The chemical problem at this site is how to cover a strip of exposed isoleucine, leucine and alanine while also satisfying the charged side chains around it. The strip lies on a helical surface of the target, a DUF1492 domain-containing protein, and the binder is a 72-residue minibinder.

Target sequence: MKTKEYLSQAWYLDKRIKTKERQLDWLRSHAVYVSPKLTEVPKAPSIRRSPVEEAVVRITELENEINTSIAQLILLKTEIADAIRSVNSMECETLLEMRYLTFLGWDQIASQLNYSQDYIYHLHRKALGLVRVPSI

Starting binder: DDEDAAEAAGASSISAKSMIKELRKLIKKIDDSRKLKRMARFVQEFLENRGIPEDEIRDLYEELRKAARKKQ

Predicted structure:
Amino acid sequence: MKTKEYLSQAWYLDKRIKTKERQLDWLRSHAVYVSPKLTEVPKAPSIRRSPVEEAVVRITELENEINTSIAQLILLKTEIADAIRSVNSMECETLLEMRYLTFLGWDQIASQLNYSQDYIYHLHRKALGLVRVPSI
Amino acid sequence: DDEDAAEAAGASSISAKSMIKELRKLIKKIDDSRKLKRMARFVQEFLENRGIPEDEIRDLYEELRKAARKKQ
Repeated sequence: MKTKEYLSQAWYLDKRIKTKERQLDWLRSHAVYVSPKLTEVPKAPSIRRSPVEEAVVRITELENEINTSIAQLILLKTEIADAIRSVNSMECETLLEMRYLTFLGWDQIASQLNYSQDYIYHLHRKALGLVRVPSI
Repeated sequence: DDEDAAEAAGASSISAKSMIKELRKLIKKIDDSRKLKRMARFVQEFLENRGIPEDEIRDLYEELRKAARKKQ
């Protein structure tokens, strides 16, 4: 796995978690609106779950997926932080932390460090070359 | 994008206990004091951003600090 791909994993997982959280909010809103009127649905209560019960099951499953993914994200950020420390350059480490752990955009990083965009690009490439990516 | 997620703190549908339970399992598997200290920072930041009550966050953080100190 290339260094940049390794360092970017937390951002992608964070976005997946946020997407699932929005899906959860949507399910909660729509399950409530569907439930109050379903006692007169003409289909017989089968051995299967009712629409309300199916929504509750899906909500519960999604909550569990989110909680598990959060624990995974925290571990992943911790491992990325360890890899960033292997650089042994305060300037490079700060850049990598701002980009890959705090998820700042390049414009924000340049502004906060008071560096030009060209220097940030140079520093980023230097920092990537210094990171020791764990095998596997 | 503003994160108004603090308003969702009144939603009891995501169990803070279940999330904290998963984090405790993770803590018990880690045997590196430095790794535990780094993880403690991310745990605190993440739980605060989710609006989880401070007393629950503090208890978990103290468990992390104790585990990290014991493994020095």

All structures and binding outcomes here are computed, not measured.

At the start, the binder's helix 2 lays M19, L23 and L26 along target N67, I70, A71, I74 and L75. Helix 3 adds M39, F42, V43 and F46, while its K35, R38 and R50 pair with target E79, D82 and E21, respectively. Each round edits the best binder so far, which I call the baseline.

Round 1. With S13K/E22K/M39H, predicted binding comes out weaker than for the baseline. On helix 2, position 13 loses its hydrogen bond to target R28, while K22 gains one to target T68. On helix 3, H39 gains one to target T78. New hydrogen bonds may not repay the cost of stripping water from polar groups, though no single edit can be blamed.

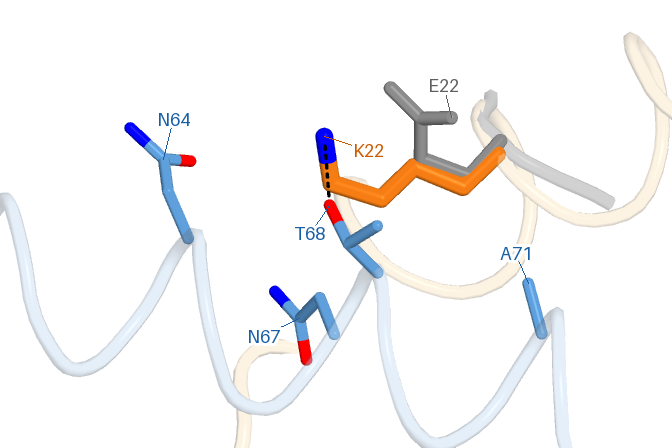
E22K beside target N64, N67, T68 and A71, with the old side chain gray, the new one orange and target residues blue. Dashes in these pictures mark polar contacts in a single prediction; only those that persist from model to model count as bonds in the text.

Round 2. The short version for G10T/F46Y/R50K: likely no change in binding. Loop position 10 stays off the target, Y46 keeps target I70 but lets go of L73 and I74, and K50 preserves the salt bridge to target E21. Either positive side chain seems able to serve that glutamate. The baseline stays.

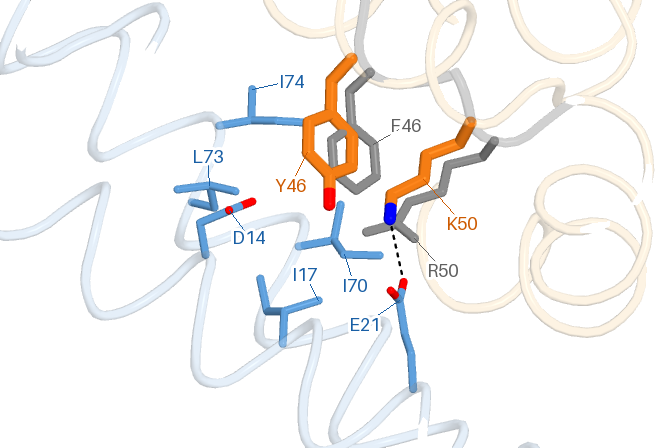
F46Y/R50K near target E21, I70, L73 and I74.

Round 3. Under E3D/L26M/K35I, modelled binding is worse, so the edits are dropped. Loop position 3 has no lasting contact either way, and M26 reaches target A71 as well as L75. However, I35 cannot pair with target E79, and binder M39 slips off target T78. I suspect the lost salt bridge, but it is not isolated.

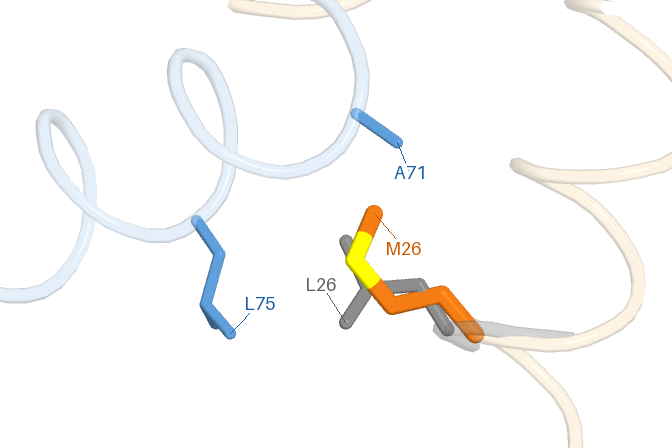
L26M next to target A71 and L75.

Round 4. Against the baseline, S15Q/R38V/M39N sharply lowers predicted affinity. Beforehand, S15 grazes target N67, R38 pairs with target D82 and M39 rests on target T78. The variant cannot be placed reliably, so its contacts are unknown. Removing both a charge and a long nonpolar side chain from helix 3 is a plausible cause.

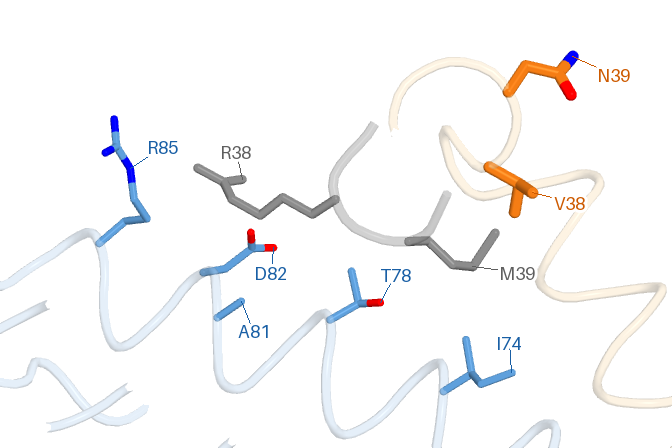
R38V/M39N laid onto the baseline pose, near target I74, T78, D82 and R85.

Round 5. The way I read the prediction, F46Y is a non-event for binding. The pose shifts, and the ring leaves target I70, keeps L73 and I74, and hydrogen-bonds to target K77. That looks like an even trade, and the baseline keeps F46.

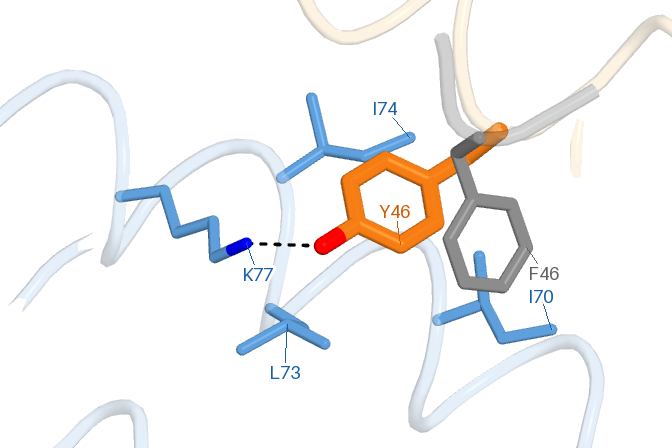
F46Y among target I70, L73, I74 and K77.

Round 6. The edit is M39N alone, and it is predicted to underperform the baseline badly. Where methionine lies against target T78, asparagine leaves no dependable bound arrangement. It is probably too short and polar to fill that space. This edit could account for round 4, though that does not clear the other two.

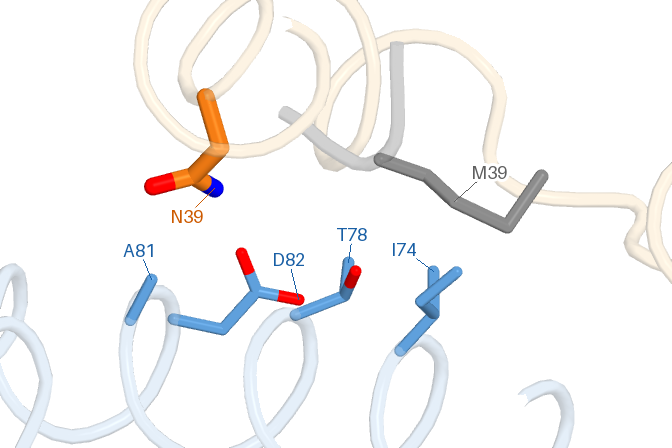
M39N superimposed on the baseline pose, near target I74, T78, A81 and D82.

Round 7. With M19I/F46Y/R50K, predicted binding comes out stronger, and all three edits enter the baseline. I19 touches target N67 and I70 just as methionine does, Y46 holds target I70 and I74 but not L73, and K50 still pairs with target E21. The last two edits also appear in neutral round 2, which points toward M19I without strictly isolating it. The contacts do not explain the gain, although a stiffer, branched side chain may lose less freedom on binding.

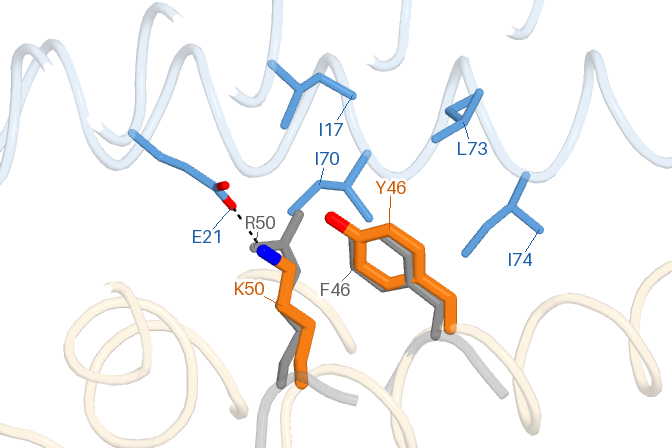
F46Y/R50K with target I17, E21, I70, L73 and I74.

Round 8. The short version for S18Q: likely no change. The longer side chain on helix 2 turns a glancing touch on target N67 into real packing. Binder K35 also gains target T78, while Y46 loses target I74. These shifts may cancel, and S18 stays.

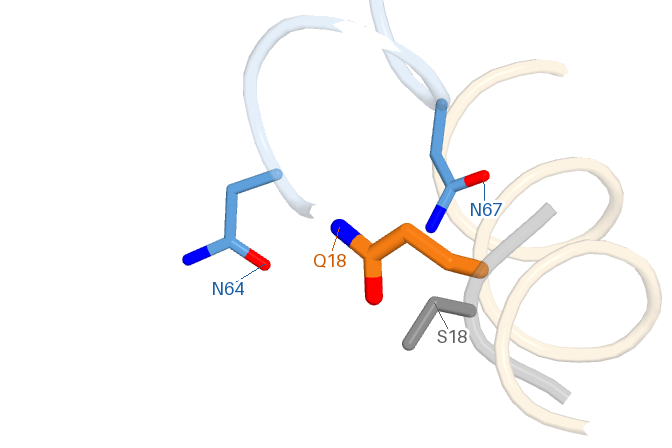
S18Q beside target N64 and N67.

Round 9. Under G10S/S15N/I52M, computed binding is unaffected. Loop positions 10 and 52 have no steady partner before or after, and N15 on helix 2 only brushes target N67. Little changes at the interface, and nothing is carried forward.

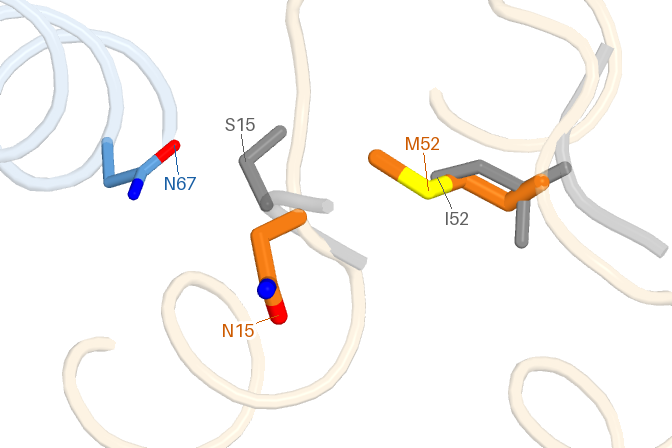
S15N/I52M shown with target N67.

Round 10. I27V keeps expected affinity at baseline and is not adopted. Neither side chain at this helix 2 position engages the target. Binder L23 does lose contact with target I74, apparently at little cost.

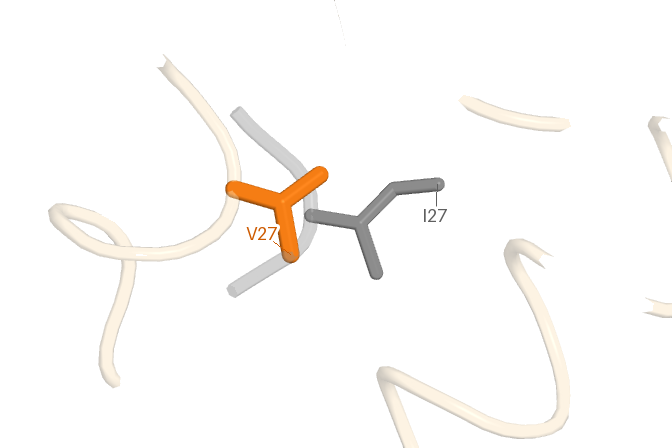
I27V, with no target residue near enough to draw.

Round 11. The way I see it, Y46V is a predicted gain for binding, and it joins the baseline. Tyrosine spans target I70 and I74, whereas valine touches only I74. Its helix 3 neighbours make up the difference, as L47 now meets target I74 and K50 leans on target I70. My inference is that a compact side chain lets this end of the helix seat better, so judge a residue by its neighbours' contacts too.

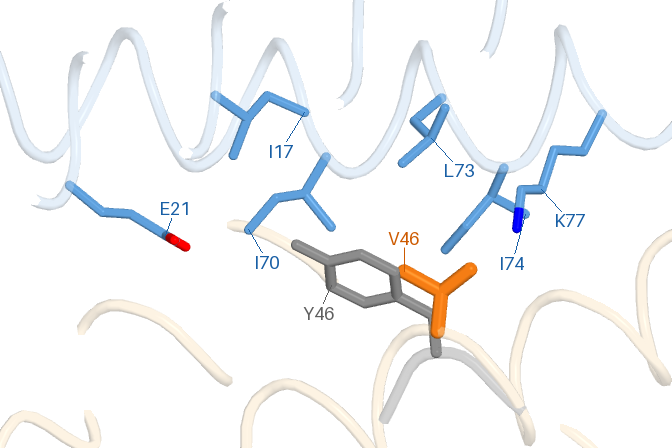
Y46V facing target E21, I70, L73, I74 and K77.

Round 12. The edit is L23M, and it matches the baseline in predicted binding. Methionine covers the same target A71 and I74, suggesting that either nonpolar side chain fits. A salt bridge appears between binder E45 and target K77 without evident benefit, and L23 stays.

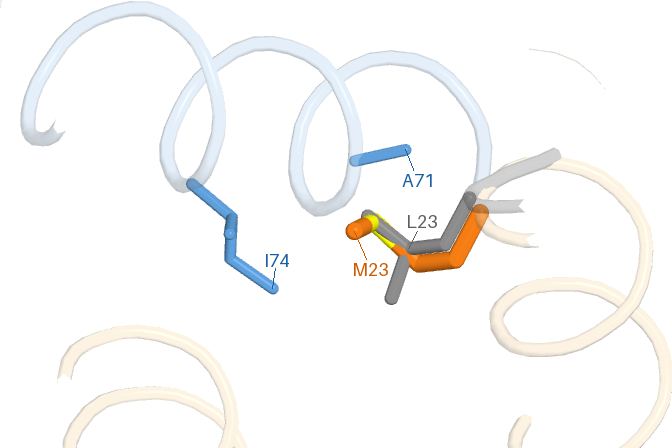
L23M against target A71 and I74.

Round 13. With S13G/S15N/V46Y, modelled binding comes out weaker. G13 and N15 only skim the target. Y46 sits on target I70 and L73 instead of I74, and the packing that binder L47 and K50 gained in round 11 disappears. That fits the idea of an obstructive ring, though glycine could also loosen helix 2.

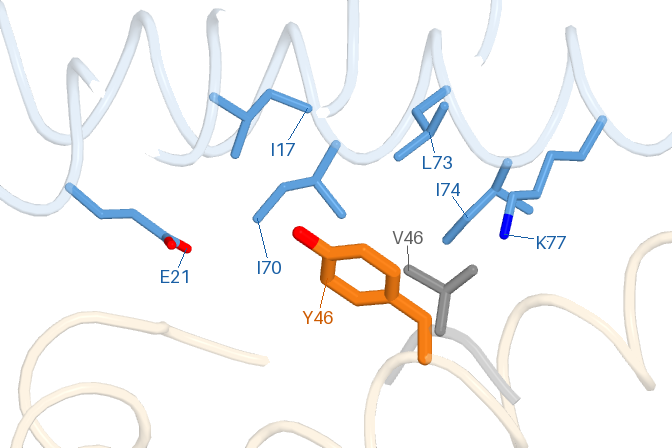
V46Y near target E21, I70, L73, I74 and K77.

Round 14. The short version for S15L/K35E/F42S: likely much worse binding. No trustworthy pose emerges. In the baseline, S15 is marginal, K35 pairs with target E79, and F42 covers target K77, T78, A81 and L101. Charge repulsion at 35 and loss of the ring at 42 are both reasonable suspects.

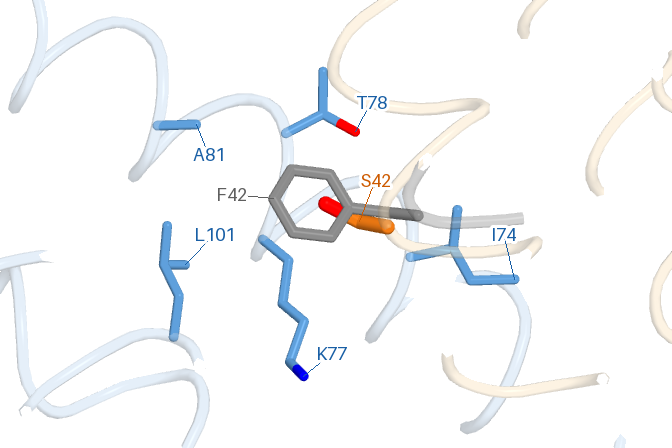
F42S laid onto the baseline pose, near target K77, T78, A81 and L101.

Round 15. Under F42E, predicted binding is essentially unaffected. Glutamate gives up target T78, A81 and L101 but stays against target K77 and forms a salt bridge with it, as does binder E45. Charge pairing seems to compensate for the lost packing, which serine could not offer. F42 stays, but the ring is evidently replaceable.

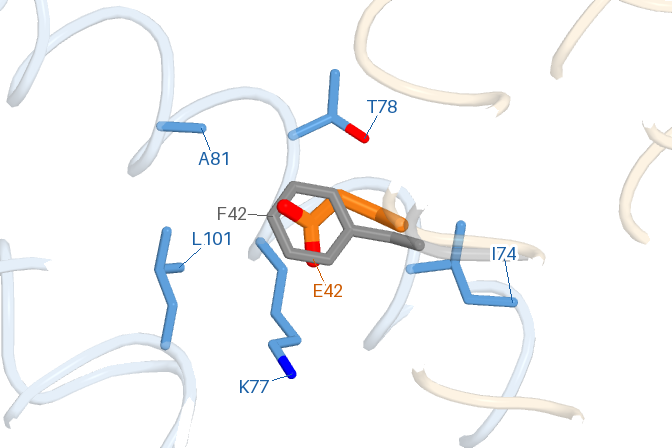
F42E among target K77, T78, A81 and L101.

Round 16. Relative to the baseline, I19M/L26R/V46F greatly lowers computed affinity. Position 19 loses target N67, R26 loses target L75, and F46 swaps target I74 for I70, while binder L47 and K50 again lose their packing. Putting a charge on the nonpolar strip and restoring the ring may both hurt, but the three edits cannot be separated.

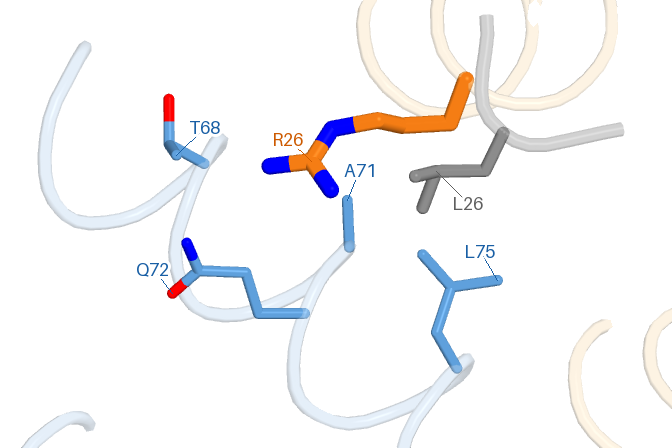
L26R beside target T68, A71, Q72 and L75.

Round 17. As I read it, V46M is a large loss for predicted binding. Methionine reaches beyond target I74 to L73 and K77, and the pose moves. Binder K35 loses its salt bridge to target E79, and F42 loses target L101. The extra local reach seems to come at the expense of contacts further along helix 3.

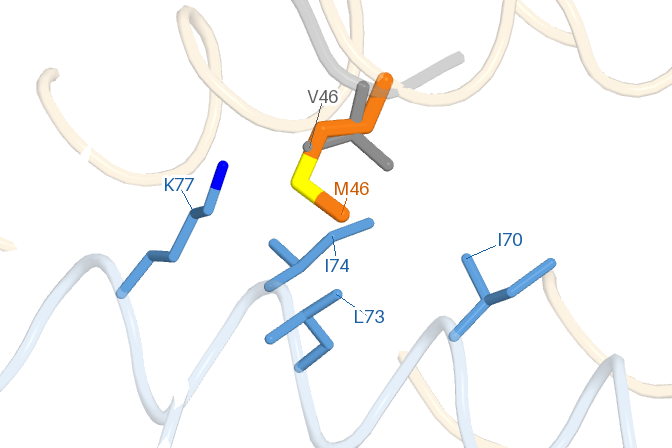
V46M with target I70, L73, I74 and K77.

Round 18. The edits are E22A/M39Q/K50N, predicted to fall far short of the baseline. E22 and M39 touch the target only lightly beforehand, while K50 pairs with target E21 and rests on I70. The variant has no convincing placement. Losing that lysine and making position 39 polar could each contribute.

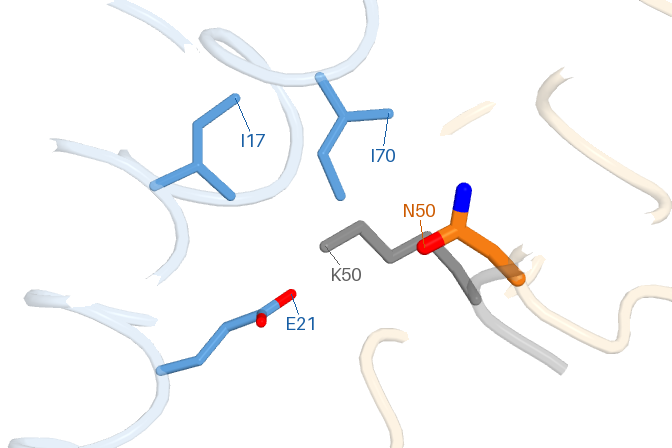
K50N shown with target I17, E21 and I70.

The best design is the one from round 11, which carries M19I/F46V/R50K relative to the start. It is predicted to bind far better than the starting binder, with a confidently modelled interface.

Final binder: DDEDAAEAAGASSISAKSIIKELRKLIKKIDDSRKLKRMARFVQEVLENKGIPEDEIRDLYEELRKAARKKQ

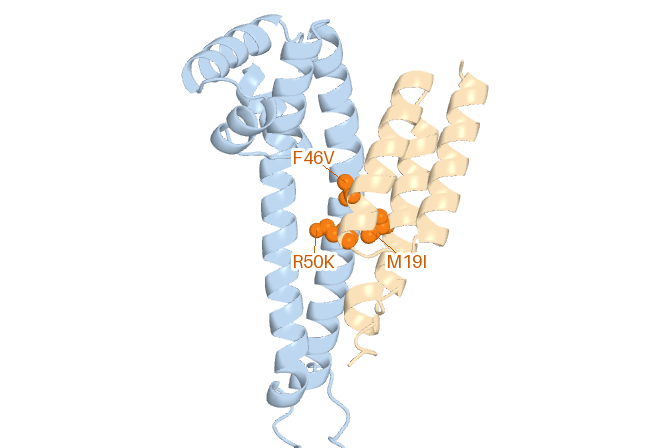
The whole final complex, with the target pale blue, the binder pale orange and side chains that differ from the start as orange spheres.

So what does this target want? The predictions favor nonpolar cover over its central strip: binder I19 on target N67 and I70, leucine or methionine at 23 on target A71 and I74, and L26 on target A71 and L75. Binder V43, V46 and L47 gather around target I74, with compact valine preferred at 46. At the edges, they favor positive side chains at binder 35, 38 and 50, facing target E79, D82 and E21, although those charges are only ever removed alongside other edits. Position 42 can either pack as phenylalanine or pair with target K77 as glutamate.

The predictions argue against long or aromatic side chains at 46 and against asparagine at 39, where methionine is worth keeping despite its light final contact. Less certainly, they disfavor other polar residues at 39 and arginine at 26. An added contact is worth little if the rest of the helix has to give up its fit to make it.